Substitutions in a minibinder against ribosomal protein bL21

The target is bL21, a protein of the large ribosomal subunit, from Rickettsia felis.

Target sequence: MFAVIKAGGKQYKVDRNSIIKVEKIDGELGSKIQFDQILMIGEYSKPSFIGTPIVKGAVVTAEITNQLKDNKIIVFKKKRRKNYRRKAGHRQELTELKILDITKQ

The site spans strands and loops. The target's strands contribute F2, V4, Q11, Y12, K13, L39 and M40, and its loops contribute D15 and much of the stretch from Y44 to P53.

The binder has 72 residues and starts without a reliable pose on the target.

Starting sequence: GERMSVRDYAERALEIVALFLEQPPSPGDDRVLDNIYERYRELLEEEGDDSEESRRTLERLRRLRERFRRRR

Predicted starting complex, target first:
């Protein structure tokens, strides 16, 4: 069983024990969170449930496993040409999640 | 079991197939994509929809499914 979830404006295909990195979510390591914006629930050998707009009664539970900072996407920020180094590090903050369970009622 | 419009299904199906193309294939993904395609065909037949828009969407799903298979 897998799900397609929407988190932070992005979509993720996940199954149990998947590790994903999403836009920062406040919380301590080990905290559990739930996603209720589930776009699809699928089983590899059975017909899938596709939401319009979401799959009702579907929930994905995840655990925060890390809080990260990552490099900025360089495309909109050129290499240092004429900028002074005192710029704050605008690193993208990410939260690493482990998918614990996918349920559909 | 809920009745959904063919256009709503098509929009979601295209989004899902695109997501699959962005990630490494997993076992069974081909079957999932086949089921999505077949369900869309069934919905078109049930509604008697043979518009050009719907036929173009069906062909787009078919092409995306073939692109997915070729990545292996």
């Amino acid at each position: 069983m897998f799900a397609v979830i929407k988190a932070g404006g992005k979509q993720y295909k996940v199954d149990r024990n998947s590790i994903i990195k999403v836009e920062k979510i406040d919380g301590e390591l080990g905290s559990k969170i739930q996603f209720d914006q589930i776009l699809m629930i699928g089983e590899y050998s059975k017909p899938s449930f596709i939401g319009t707009p979401i799959v009702k009664g579907a929930v994905v539970t995840a655990e925060i496993t890390n809080q990260l900072k990552d490099n900025k996407i360089i495309v909109f920020k050129k290499k240092r040409r004429k900028n002074y180094r005192r710029k704050a590090g605008h690193r993208q903050e990410l939260t690493e999640l482990k998918i614990l369970d996918i349920t559909k009622q | 079991g809920e009745r959904m419009s063919v256009r709503d299904y098509a929009e979601r199906a295209l989004e899902i197939v695109a997501l699959f193309l962005e990630q490494p294939p997993s076992p069974g993904d081909d079957r999932v994509l086949d089921n999505i395609y077949e369900r869309y065909r069934e919905l078109l037949e049930e509604e008697g929809d043979d518009s050009e828009e719907s036929r173009r969407t069906l062909e787009r799903l078919r092409r995306l499914r073939e692109r997915f298979r070729r990545r292996r």

All structures and changes in binding described here are computed estimates, with no experimental test behind them. Each variant is made from and compared with the template, the best design so far.

N35W, in binder helix 2, increases predicted affinity and becomes the template. The binder now takes a defined pose, with the tryptophan against target P47, S48 and I50. The broad indole ring probably gives this loop a nonpolar surface that asparagine cannot supply.

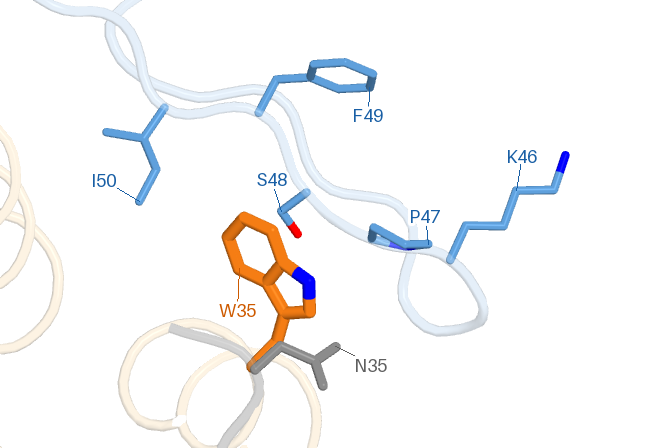
N35W is shown with the old side chain in gray, the new one in orange and target residues K46 to I50 in blue. Only one of the repeated predictions is pictured each time, with dashes for its possible hydrogen bonds; only those that persist from model to model count as bonds in the text.

M4Q+D8F+P27A leaves predicted affinity about level and is set aside. Binder Q4 keeps methionine's contact with target T52 and adds a hydrogen bond to the backbone of target I50. In helix 1, F8 reaches target T52, where aspartate had no lasting partner, while loop residue A27 only grazes target Y44, as proline did. The added contacts bring no net benefit.

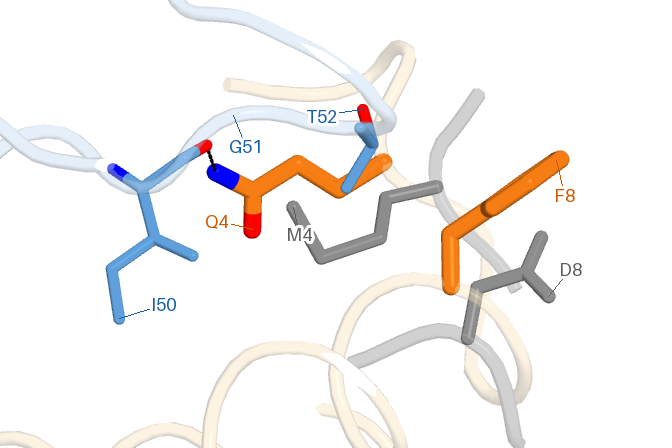
M4Q and D8F are shown beside target I50, G51 and T52.

With I16L+V17M+S26R, predicted affinity is essentially unchanged, and the template stays. In helix 1, L16 adds target V4 to the existing M40 contact, and position 17 remains off the interface. Binder S26, in a loop, had a hydrogen bond to target K13. Arginine instead forms a salt bridge with target D15 but brings its positive charge near K13, so attraction and repulsion may cancel.

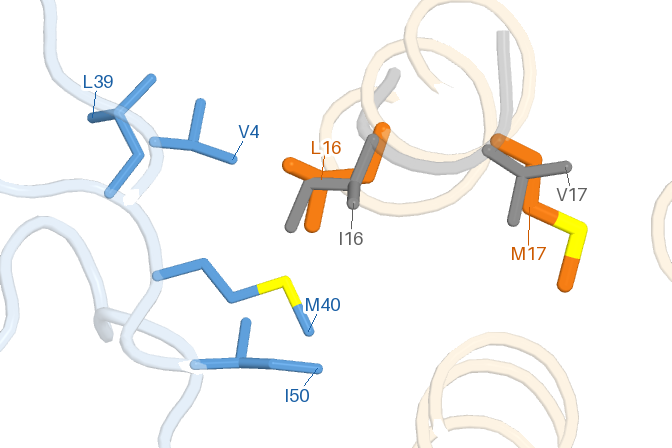
I16L and V17M appear with target V4, L39, M40 and I50.

Predicted affinity increases with L19V, which is carried forward. Leucine at this helix 1 position lay against target V4, Q11 and K13, whereas valine lies along Q11, Y12 and K13. Binder Q23 also gains a hydrogen bond to the backbone of target K13. The shorter side chain may let the helix settle more comfortably against the strand.

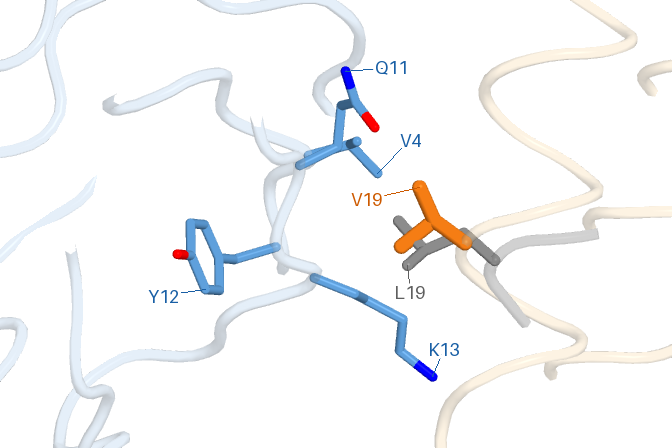
L19V is shown against target V4, Q11, Y12 and K13.

R31A decreases predicted affinity, so the template keeps R31. This helix 2 arginine donates a hydrogen bond to the backbone of target Y44, while alanine simply rests on target P47. Binder Y9 and R12 also lose their packing against target I50, suggesting that the cost includes a shift along the target loop.

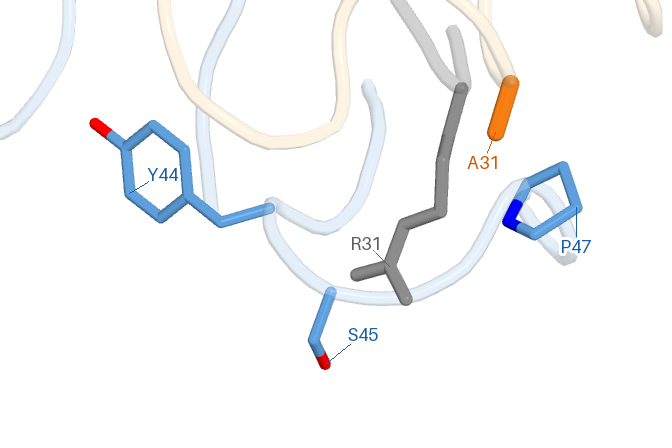
R31A appears beside target Y44, S45 and P47.

For V19F, predicted affinity decreases, and valine stays. The ring retains target Q11, Y12 and K13 and adds V4, but binder R12 loses its hydrogen bonds to the backbone of target G51 and P53. Since both leucine and phenylalanine fare worse than valine, bulk here probably disturbs the seating of helix 1.

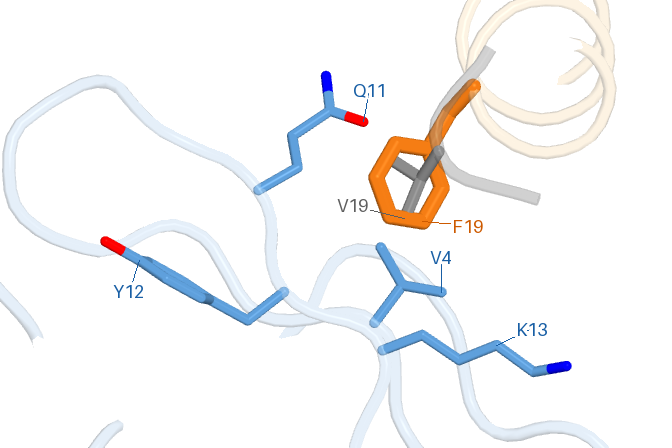
V19F is drawn with target V4, Q11, Y12 and K13.

I16L+P25V+R71L increases predicted affinity, and all three substitutions enter the template. Binder L16 trades target L39 for V4 while keeping M40 and I50, a nonpolar setting suited to leucine. In the loop, V25 brushes target K13, where proline had no regular contact, and the backbone of binder P24 gains a hydrogen bond to that lysine. Position 71, in helix 3, stays off the interface. No substitution can be credited alone, and I16L has already appeared in a combination that brought no gain.

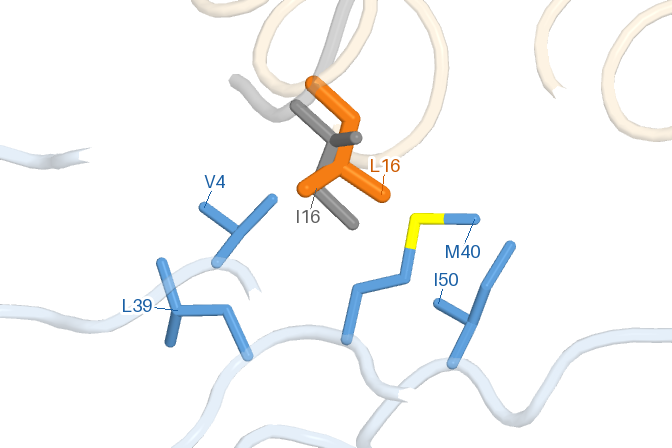
I16L is shown among target V4, L39, M40 and I50.

R3H+Y9F+Q23S brings an increase in predicted affinity and becomes the template. Binder position 3 has no lasting target contact either way, and F9 rests on target I50 as tyrosine did. Binder S23 still touches target K13 but gives up glutamine's hydrogen bond to its backbone. Elsewhere, binder R12 regains a hydrogen bond to the backbone of target G51. That may help, but the local contacts do not explain the gain.

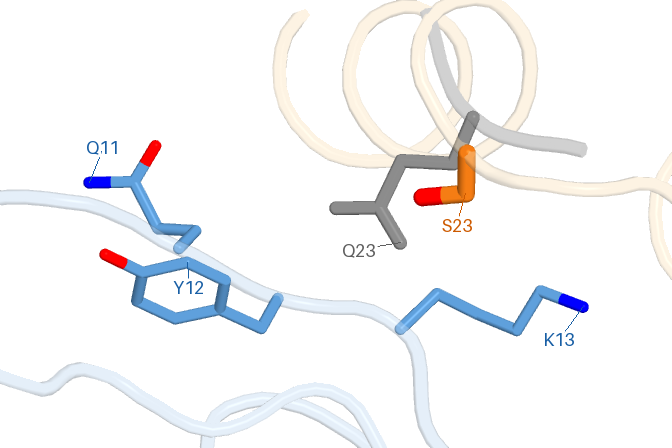
Q23S appears next to target Q11, Y12 and K13.

With G28Y+R31M+V32R, predicted affinity decreases sharply, and the variant is dropped. In the template, binder G28 and R31 lightly touch the target loop around Y44, while V32 nestles against target F2, M40 and Y44. The variant has no dependable pose. Forcing a long, charged arginine into that nonpolar patch is a plausible cause, though the other substitutions may contribute.

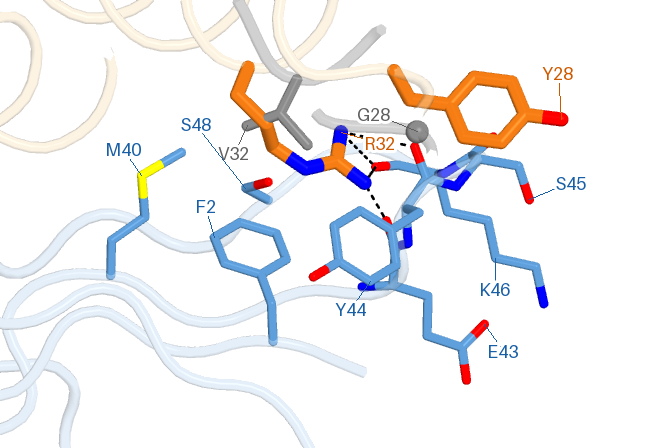
V32R and G28Y are shown with target residues including F2, M40, Y44 and S45.

Predicted affinity decreases with V17F+S23M+W35E, which is not kept. Binder position 17 remains clear of the target, and M23 touches target K13 as serine did. Binder E35 forms hydrogen bonds with the side chain and backbone of target S48, but loses tryptophan's reach to target M40 and I50. The polar bonds may be a poor exchange for that nonpolar coverage.

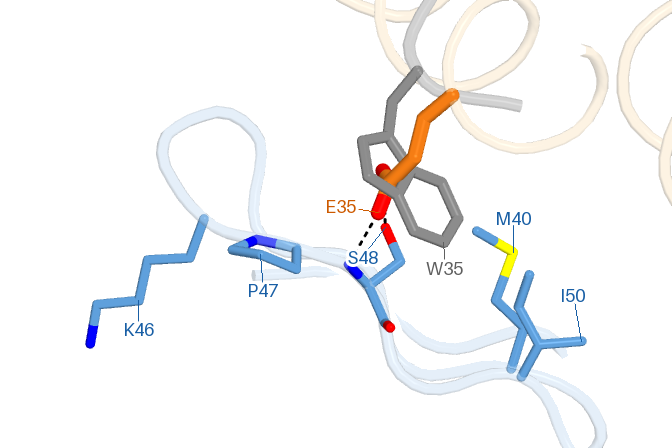
W35E is drawn beside target M40, K46, P47, S48 and I50.

L61M, in helix 3, decreases predicted affinity, so leucine is retained. Neither side chain makes a consistent target contact. Elsewhere, binder F20 loses target V4, and binder S26 loses its hydrogen bond to target D15. An indirect effect through the binder's own packing is possible, but the contacts leave the cause open.

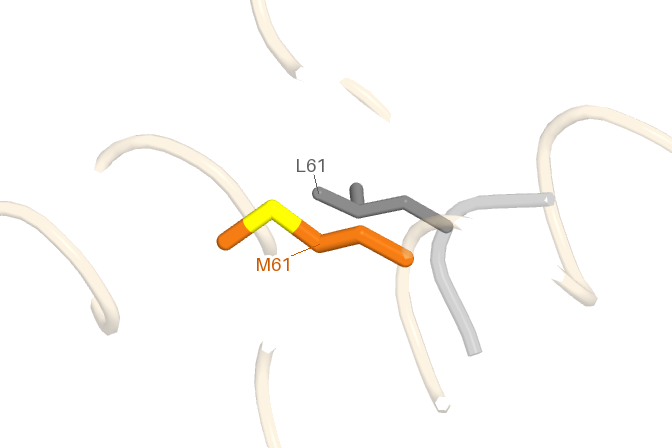
L61M is shown with no target residue near enough to draw.

S23G+G28I+W35Q causes a large decrease in predicted affinity and is discarded. Binder G23 loses serine's contact with target K13, while I28 meets target Y44 more fully than glycine did. Binder Q35, like glutamate before it, bonds to target S48 and lets go of M40 and I50. This again suggests a need for a large nonpolar group at 35, although the loop substitutions could share the blame.

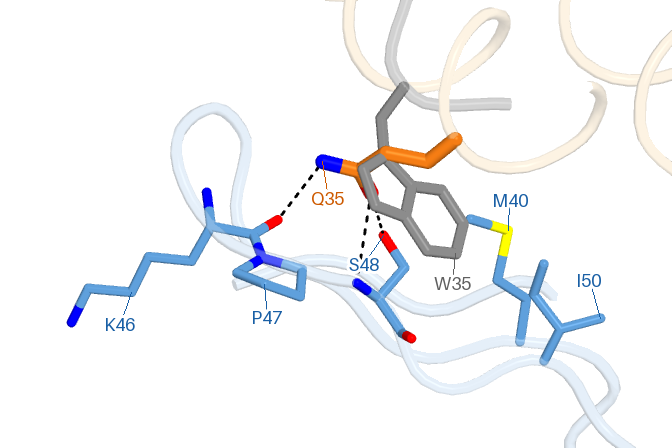
W35Q appears with target M40, K46, P47, S48 and I50.

Predicted affinity decreases steeply with D29I, and aspartate stays. At the start of helix 2, binder D29 forms a salt bridge with target K13. Isoleucine touches target F2 and K13 but cannot pair with the charge, and the hydrogen bond from the binder P24 backbone to K13 also disappears. This isolated substitution is the clearest sign that the lysine needs a polar, preferably acidic, partner.

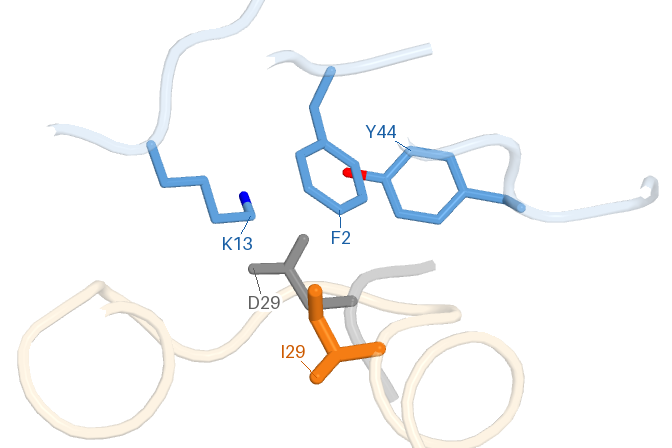
D29I is shown beside target F2, K13 and Y44.

S26E+I36M+F68M greatly decreases predicted affinity, leaving the template as it is. Binder S26 hydrogen-bonds to target K13 and D15 and rests against Y44. Glutamate loses these contacts and places a negative charge near target D15. In helix 2, M36 keeps isoleucine's contact with target M40 and adds I50, while position 68 in helix 3 stays away from the target. Repulsion at 26 is the likeliest explanation, though it is not tested alone.

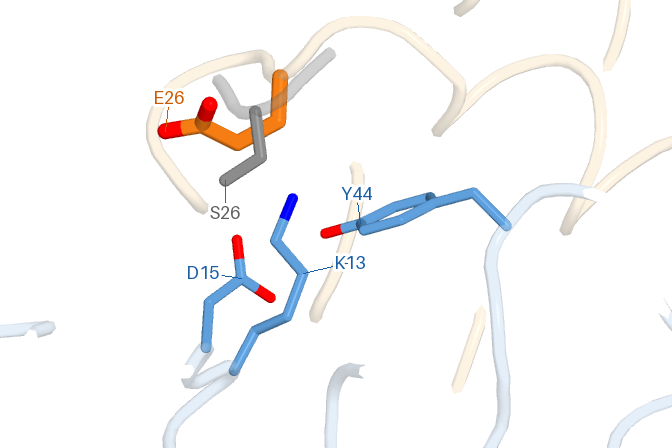
S26E is drawn with target K13, D15 and Y44.

For M4V+L16W+D29W, predicted affinity decreases sharply, and none of the substitutions is kept. In the template, binder M4 lies on target I50 and T52, binder L16 fits among target V4, M40 and I50, and binder D29 pairs with target K13. The variant cannot be placed reliably. Losing the salt bridge may be enough to explain this, and tryptophan may also be too large for position 16.

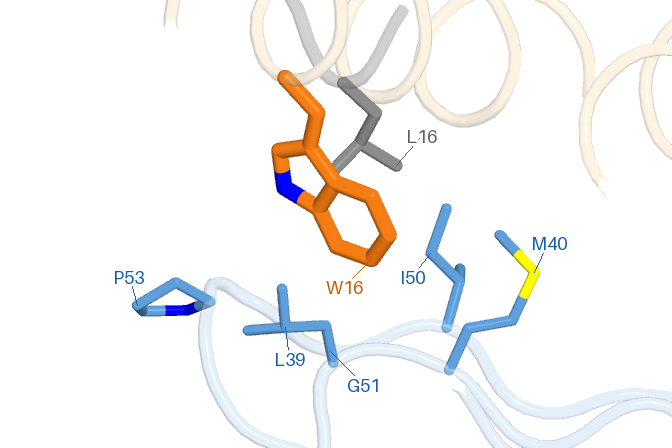
L16W is shown with the old binder laid onto the new pose, near target L39, M40, I50, G51 and P53.

The best design overall carries R3H+Y9F+I16L+L19V+Q23S+P25V+N35W+R71L. Its predicted affinity is far above that of the start, and its interface is modeled with confidence.

Final sequence: GEHMSVRDFAERALELVAVFLESPVSPGDDRVLDWIYERYRELLEEEGDDSEESRRTLERLRRLRERFRRLR

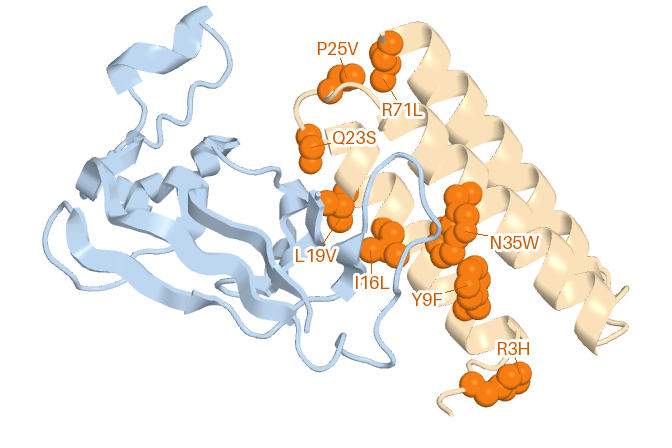
The final complex shows the target in pale blue and the binder in pale orange, with side chains that differ from the start as orange spheres.

The predictions favor a binder that covers the target's nonpolar surface and gives target K13 polar partners. Single substitutions support a large aromatic at binder position 35 against the target loop from P47 to I50, a compact valine at 19 along the target strand from Q11 to K13, an aspartate at 29 for the salt bridge, and arginine over alanine at 31.

Grouped substitutions and the final contacts more tentatively favor medium-sized aliphatic residues at binder positions 16, 32 and 36 around target M40, and a small hydrogen-bonding serine at 26 by target K13 and D15. Binder F20 covers target F2 and V4, binder M4 and F9 cover target I50, and binder R12 bonds to the backbone of target G51 and P53. The predictions disfavor bulk at binder position 19 and a nonpolar residue at 29, and probably also charge at 32, an acid at 26 and polar replacements for W35.